How can a small helical protein hold on to a surface that is part greasy and part polar? This site, on an MPN domain-containing protein from Methylococcaceae, offers a helical stretch rich in leucine and isoleucine alongside charged and amide side chains. A binder has to cover the hydrocarbon without stranding those polar groups away from water.

The target sequence is: MTALTADQIATIDSAIAILGGLYKKQDLFATAPDRVKQFCQVQAAHLEHEVFGVLLLDNQHQLIESVILFRGSLAEASVYPREVVKEVLSVNAGACIFFHNHPSNLTKPSDADRRITTRLIDALALIEVRVLDHLIVTCHGAYSFAEHGLI

The starting design, a 91-residue minibinder, is: PSPKERKKKRKKRREEIKKEAKKVFDYILKVLKELLEKLEAEVEDEEGKKLLAEMKELYDEIKALVEDPDNDGVEAYLKLVRFRMVLKKLQ

Predicted complex (target, then binder):
Amino acid sequence: MTALTADQIATIDSAIAILGGLYKKQDLFATAPDRVKQFCQVQAAHLEHEVFGVLLLDNQHQLIESVILFRGSLAEASVYPREVVKEVLSVNAGACIFFHNHPSNLTKPSDADRRITTRLIDALALIEVRVLDHLIVTCHGAYSFAEHGLI
Amino acid sequence: PSPKERKKKRKKRREEIKKEAKKVFDYILKVLKELLEKLEAEVEDEEGKKLLAEMKELYDEIKALVEDPDNDGVEAYLKLVRFRMVLKKLQ
């Protein structure tokens, strides 16, 4: 039974959208790893379905652009390396950070997460673009591949 | 712009975001409180009461974070997202 007021729920959803938009405007800097994690959480932690995205960085690791590449359950073939390469080249990025969310709120990477990450690292190495990290985000926290030695 | 000027601009932007976010949080906290009072009157089952207790804890945490002058509100926002996720389980 869901007799809750639609107006109050709509107001909460509006506040989440407004606050998310405000916090997306904060600068992302590589000198504060916790801020990168929180930035990725702001991008995707609220989503009810999986998305896979990329932070496109310049050679000083400053954010150029954040892009959602894929929406849906992640498998090794879900994200085409050619699409990532296109995004990287379109802004002349020198490095990137991948992120995706787990709606389950469990942060541990799946085998598919690990395989797609390796595949994309290999592809970007050919054009001399470094993958600095892959962050799995939930509203509770984030898992860093780099901190766990997977990159 | 010099490194010092860029740092000053980022600090000013962060304070502006914090001020604007505070306005939204102050409003939404009132809405959350009204919603919790309504749910407390309507929710009778033990599972629902458990979810409501979690939502009340999140409300208190959000309020404390918003009132903390050293906090920029990002964690409060993430807890608001969690509040909304728990609310969906009641729907």
């Amino acid at each position: 039974m869901t007799a809750l007021t639609a107006d109050q729920i709509a107001t909460i959803d509006s506040a989440i959208a407004i606050l998310g938009g405000l916090y997306k405007k904060q600068d992302l800097f590589a000198t504060a790893p916790d801020r990168v994690k929180q930035f990725c959480q702001v991008q995707a932690a609220h989503l009810e379905h999986e998305v896979f995205g990329v932070l496109l960085l310049d050679n000083q690791h400053q954010l150029i652009e954040s892009v959602i590449l894929f929406r849906g359950s992640l498998a090794e073939a879900s994200v085409y390396p050619r699409e990532v390469v296109k995004e990287v080249l379109s802004v002349n990025a020198g490095a990137c950070i991948f992120f995706h969310n787990h709606p389950s709120n469990l942060t541990k990477p799946s085998d598919a997460d690990r395989r797609i990450t390796t595949r994309l690292i290999d592809a970007l190495a050919l054009i001399e673009v470094r993958v600095l990290d892959h962050l799995i985000v939930t509203c509770h926290g984030a898992y860093s591949f780099a901190e766990h030695g997977l990159i | 712009p010099s490194p010092k000027e860029r740092k000053k601009k980022r600090k000013k932007r962060r304070e502006e975001i914090k001020k604007e976010a505070k306005k939204v949080f102050d409003y939404i906290l009132k809405v959350l409180k009204e919603l919790l009072e309504k749910l407390e009157a309507e929710v009778e089952d033990e599972e629902g009461k458990k979810l409501l207790a979690e939502m009340k804890e999140l409300y208190d945490e959000i309020k404390a974070l918003v009132e903390d002058p050293d906090n920029d509100g990002v964690e409060a926002y993430l807890k608001l997202v969690r509040f909304r996720m728990v609310l969906k389980k009641l729907q």

All structures and outcomes here come from prediction, and none has been measured. Each mutant is built from the current lead, the best design so far, and compared with it. Substitutions are always in the binder, which meets the target mainly through its first and third helices.

What happens on changing glutamate 20 to aspartate, in the first helix? Predicted binding is essentially unchanged. The shorter side chain keeps its negative charge and still rests against target Leu22, so the extra length seems unnecessary. The starting design remains the lead.

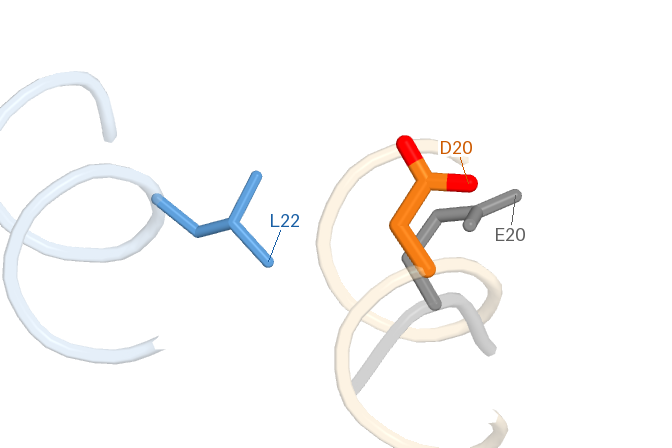
Glutamate 20 to aspartate beside target Leu22, with the old side chain gray, the new one orange and target residues blue. In every panel, a dashed line is a polar contact in that particular model; the text counts only contacts that most of the models share.

What about isoleucine 17 to glutamine, one turn earlier? This substitution is predicted to be neutral and is not kept. Ile17 lies against target Leu22, Tyr23, Lys25 and Gln26. Glutamine touches only Leu22 but hydrogen-bonds to its backbone, which may offset the lost packing.

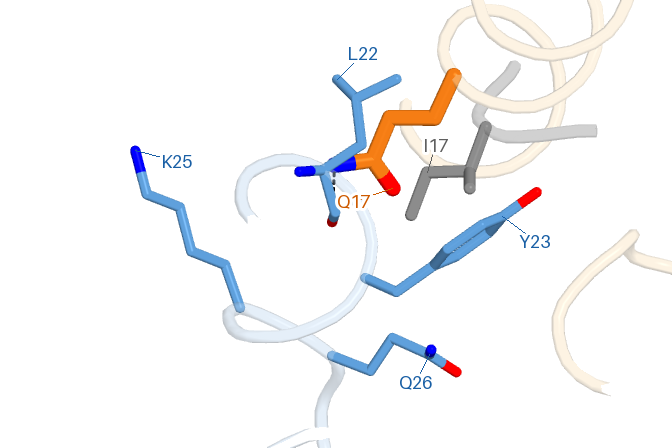
Isoleucine 17 to glutamine, with target Leu22, Tyr23, Lys25 and Gln26.

How does tyrosine 77 to alanine, in the third helix, fare? Predicted binding is greatly improved, and this mutant becomes the current lead. The tyrosine touches target Ile16, Leu19, Gly20, Tyr23 and Val42, whereas alanine keeps just Leu19 and Val42. Nearby, however, binder Leu80 now reaches target Ile12, and binder Val81 reaches target Ile16 and Ala45. The ring may have been propping the surfaces apart, so that removing it lets the helix settle.

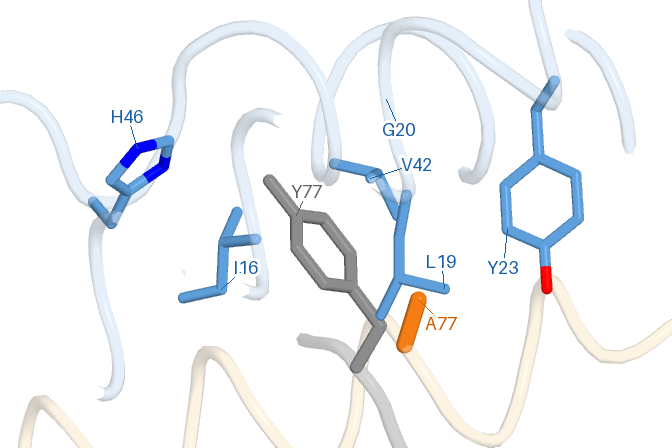
Tyrosine 77 to alanine, with target Ile16, Leu19, Gly20, Tyr23 and Val42.

What follows from leucine 78 to tyrosine, leucine 87 to isoleucine and glutamine 91 to arginine, along the third helix and tail? The combination is predicted to be deleterious and is dropped. Leu78 touches target Gln41, while tyrosine also reaches Gln38 and Cys139 and hydrogen-bonds to Gln41 and the Cys139 backbone. Binder Arg82 loses its own hold on Cys139, so the gain may be only an exchange. Ile87 trades target Thr5 and Gln8 for Leu4, and Arg91 finds no lasting partner. Any of these substitutions could be responsible.

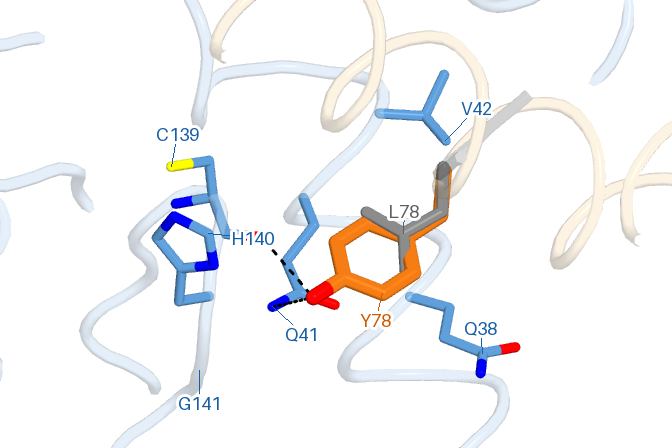
Leucine 78 to tyrosine, with target Gln38, Gln41 and Cys139.

What is the effect of isoleucine 28 to valine, in the first helix? Predicted binding is reduced, so isoleucine stays. Valine, one carbon smaller, keeps target Ile12 and Ala15 but loses Thr11, and binder Leu80 also slips off Ile12. The longer side chain probably fills this patch more completely.

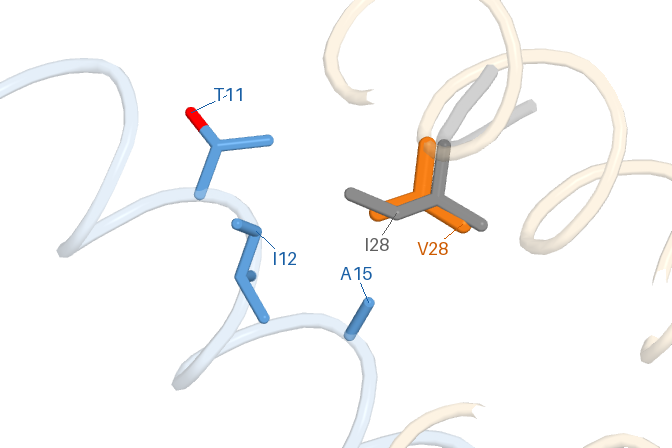
Isoleucine 28 to valine, with target Thr11, Ile12 and Ala15.

How do isoleucine 17 to leucine, glutamate 20 to isoleucine and isoleucine 28 to phenylalanine act together? They are predicted to be strongly deleterious, and none is kept. Phe28 touches the same target residues as isoleucine, but positions 17 and 20 lose steady contact, and binder Arg10 and Arg13 lose their salt bridges to target Asp27. The early part of the first helix seems to come loose, though the cause cannot be pinned on one substitution.

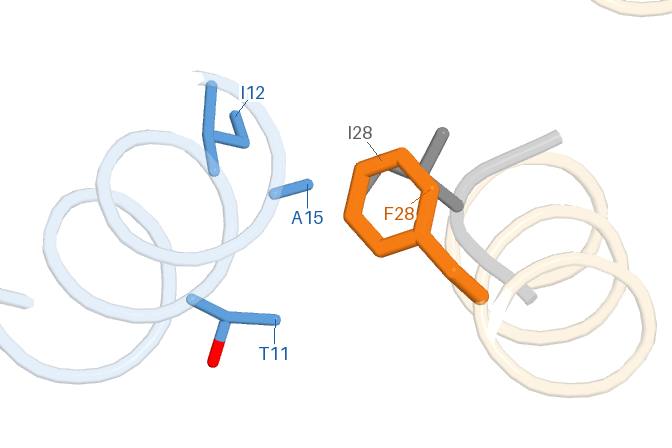
Isoleucine 28 to phenylalanine, with target Thr11, Ile12 and Ala15.

And leucine 32 to methionine, further along that helix? Predicted binding stays about level, as the lead stays in place. Leucine touches target Ile12, while the more flexible methionine has no steady partner, suggesting that this contact contributes little.

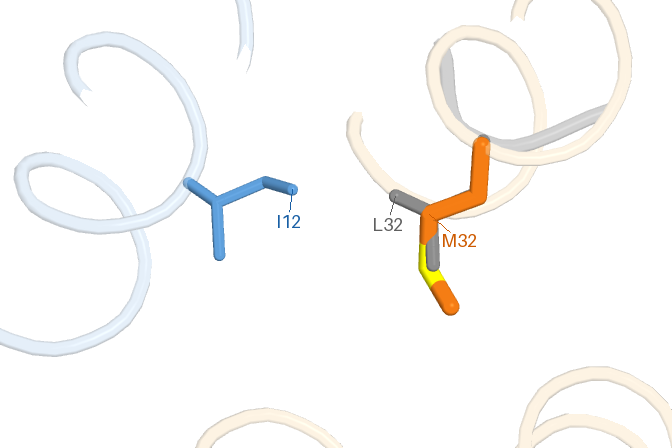
Leucine 32 to methionine, with target Ile12.

What of lysine 38 to isoleucine in the first helix, valine 43 to alanine in the following loop, and leucine 78 to tyrosine? Predicted binding is reduced, and the mutant is set aside. Position 38 loses target Leu4, and position 43 loses a faint touch on target Met1. Tyr78 again hydrogen-bonds to the backbone of target Cys139 as binder Arg82 gives up that bond. The repetition casts suspicion on tyrosine, although it is never tested alone.

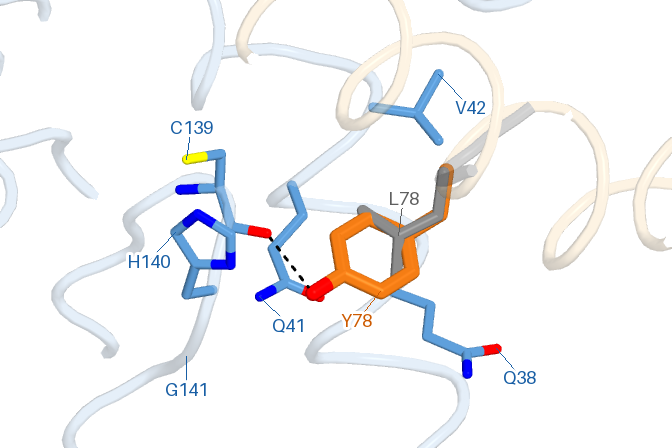
Leucine 78 to tyrosine, with target Gln38, Gln41 and Cys139.

How does glutamate 20 to valine compare with the current lead? It is predicted to be strongly deleterious, so glutamate stays. Valine still touches target Leu22, and the local contacts do not explain the drop. Far away, binder Arg84 loses its salt bridge to target Glu48. Since aspartate is tolerated and isoleucine appears in another poor mutant, this position may prefer an acid to a hydrophobic side chain branched near the backbone.

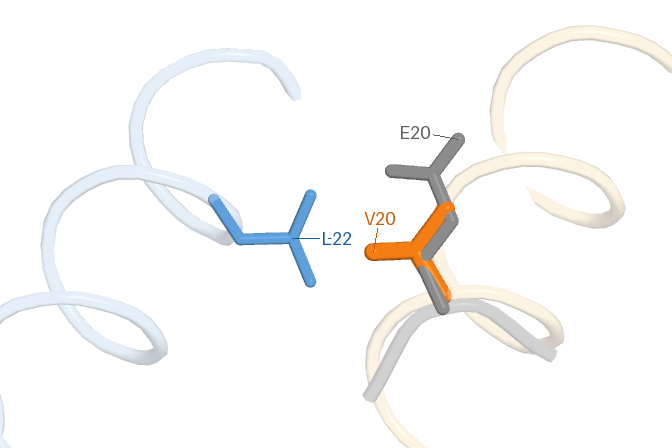
Glutamate 20 to valine, with target Leu22.

What does valine 74 to leucine do at the start of the third helix? The substitution is predicted to be beneficial and joins Ala77 in the current lead. Valine touches target Tyr23 and Gln38. Leucine also reaches Arg35 and Phe39, and its backbone hydrogen-bonds to Tyr23. Its greater reach probably fills the space among these residues better, and leucine generally suits a helix better than valine does.

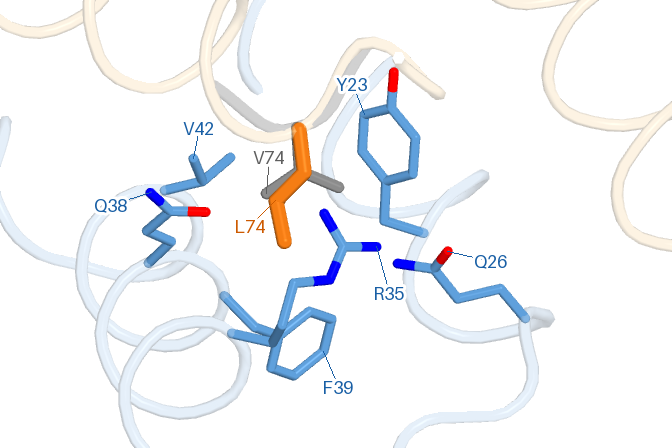
Valine 74 to leucine, with target Tyr23, Arg35, Gln38 and Phe39.

What results from arginine 10 to histidine and glutamate 34 to proline in the first helix, with glutamate 46 to aspartate in the second? Predicted binding is about the same, and the lead stands. His10 replaces the salt bridge to target Asp27 with a hydrogen bond, which may serve as well. Positions 34 and 46 have no steady target contact before or after.

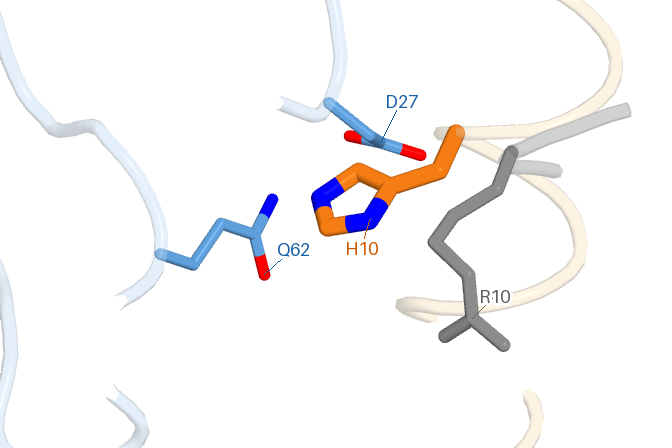
Arginine 10 to histidine, with target Asp27 and Gln62.

How about arginine 13 to asparagine, glutamate 75 to methionine and alanine 77 to methionine? Predicted binding is sharply reduced, and all are discarded. Asn13 gains a hydrogen bond to the backbone of target Lys25, and position 75 still only grazes target Gln38. Met77 touches the very residues that tyrosine did, while binder Leu80 and Phe83 lose target Ile12. This fits the idea that bulk at 77 props the helix away, though the other substitutions may contribute.

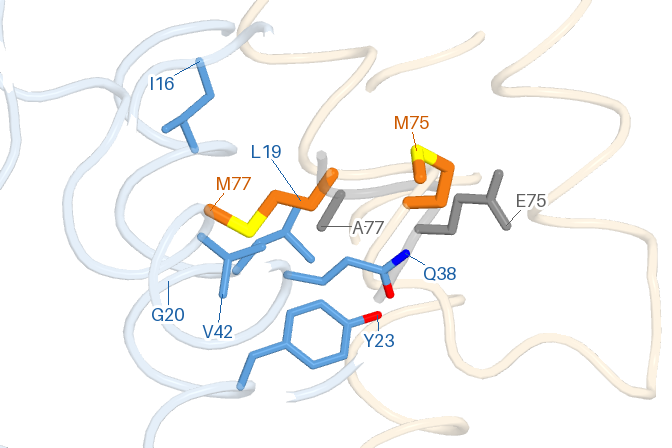
Alanine 77 to methionine and glutamate 75 to methionine, with target Ile16, Leu19, Gly20, Tyr23, Gln38 and Val42.

Where does phenylalanine 25 to leucine, midway along the first helix, leave the design? It is predicted to be deleterious, and phenylalanine is retained. Leucine keeps target Leu19 and adds Leu22, so lost partners cannot account for the result. The broad ring may fill the space better or support the binder's own fold.

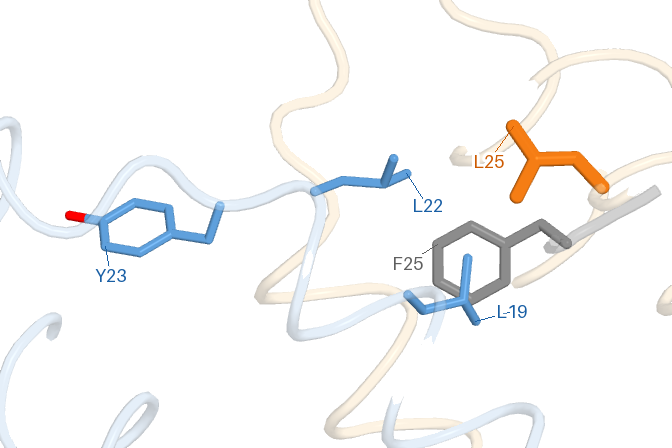
Phenylalanine 25 to leucine, with target Leu19, Leu22 and Tyr23.

What comes of tyrosine 27 to threonine and glutamate 42 to asparagine in the first helix, plus aspartate 72 to isoleucine in the loop before the third? The set is predicted to be neutral and is not adopted. Positions 27 and 42 scarcely meet the target to begin with. Ile72 gives up a salt bridge to target Arg35 and a backbone hydrogen bond to target Tyr23, so these appear dispensable in this setting.

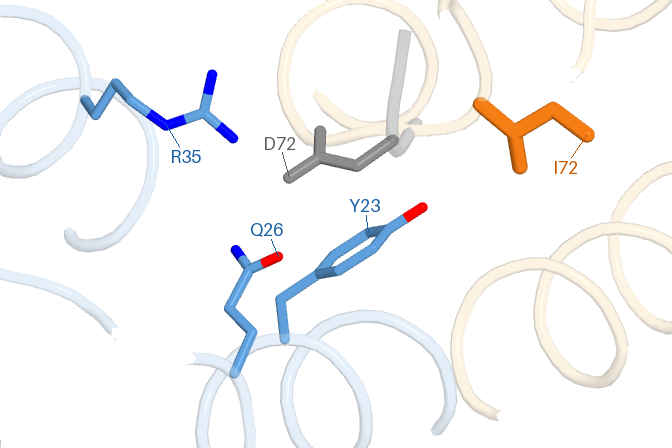
Aspartate 72 to isoleucine, with target Tyr23, Gln26 and Arg35.

And alanine 21 to leucine in the first helix, with arginine 82 to leucine and methionine 85 to lysine in the third? Predicted binding is largely unchanged, leaving the lead as it is. Leu21 makes firmer contact with target Leu22 and Tyr23. Leu82 loses the hydrogen bond to target Cys139 but adds contact with His140, and Lys85 keeps Cys139 while losing His46. Gains and losses may cancel.

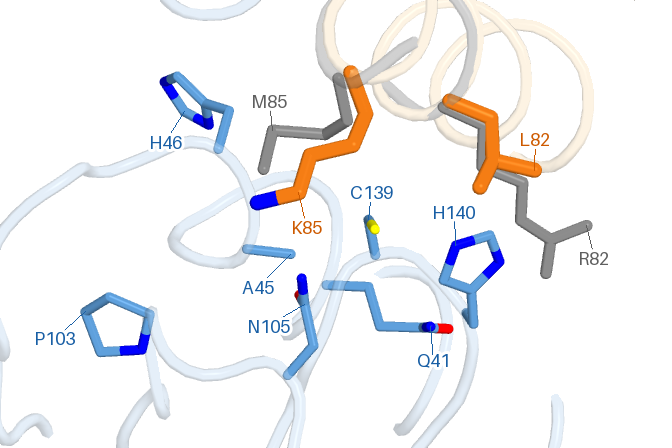
Methionine 85 to lysine and arginine 82 to leucine, with target His46, Cys139 and His140.

What happens with glutamate 34 to proline, glutamate 67 to aspartate in the second helix, and leucine 78 to valine? Predicted binding is improved, and all three enter the current lead. Positions 34 and 67 make no steady target contact, and Val78 keeps leucine's partners, target Gln38 and Gln41. Binder Arg82 gains contact with target His140 but loses its hydrogen bond to Cys139. A compact residue at 78 may ease the fit, but the contacts give no clear explanation and no substitution is isolated.

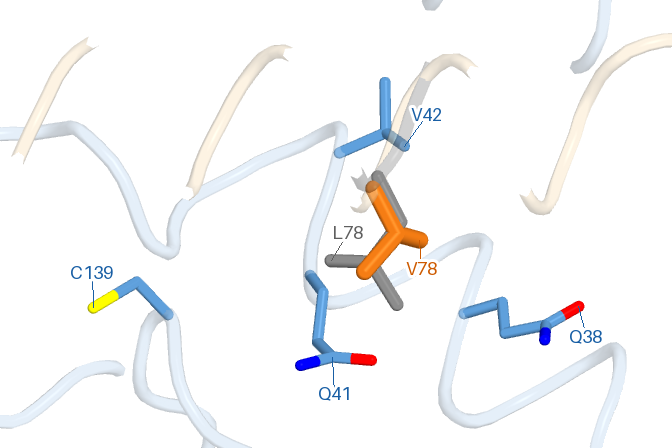
Leucine 78 to valine, with target Gln38, Gln41, Val42 and Cys139.

What is the outcome of arginine 10 to lysine, valine 24 to phenylalanine and glycine 73 to leucine? Together they are predicted to be deleterious and are not kept. Lys10 lacks the salt bridge to target Asp27, while Leu73 preserves the loop's backbone hydrogen bond to target Tyr23. In the first helix, Phe24 leaves target Ala15 and Leu19 for Ile18. The ring may be too large for valine's place, though it is not tested separately.

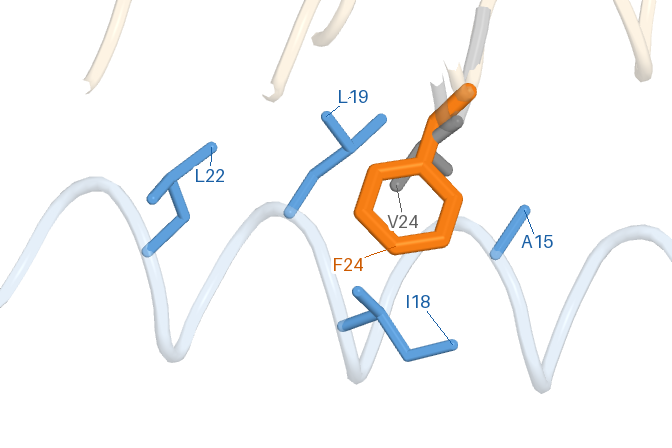
Valine 24 to phenylalanine, with target Ala15, Ile18, Leu19 and Leu22.

The best design overall carries Pro34, Asp67, Leu74, Ala77 and Val78. Its predicted binding is greatly improved over the start, and its interface is modelled with confidence.

Its sequence is: PSPKERKKKRKKRREEIKKEAKKVFDYILKVLKPLLEKLEAEVEDEEGKKLLAEMKELYDEIKALVDDPDNDGLEAAVKLVRFRMVLKKLQ

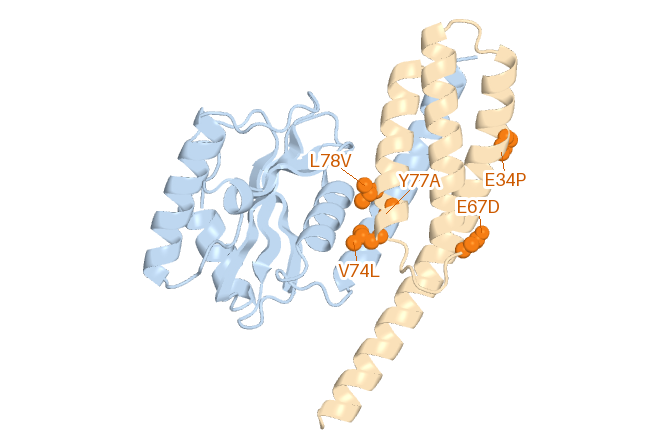
The final complex, with the target pale blue, the binder pale orange and side chains that differ from the start as orange spheres.

The predictions favor a close hydrophobic fit along target Ile12, Ala15, Ile16 and Leu19. On the binder, the clearest preferences are tiny alanine at 77, leucine at 74 beside target Tyr23, isoleucine at 28 and phenylalanine at 25. Leu80 and Val81 complete the packing, and valine at 24 and 78 is favored on less direct evidence.

Around this core, the predictions favor an acidic residue at binder position 20. Binder Arg84 and Lys88 pair with target Glu48, and Arg84 also with Asp13, although neither is varied. The salt bridges from binder positions 10 and 72 appear replaceable.

The predictions argue against bulk at 77, valine at 20 or 28 and leucine at 25, and more tentatively against aromatic rings at 24 and 78. They favor side chains sized to let their neighbors reach the target over those that simply touch more of it.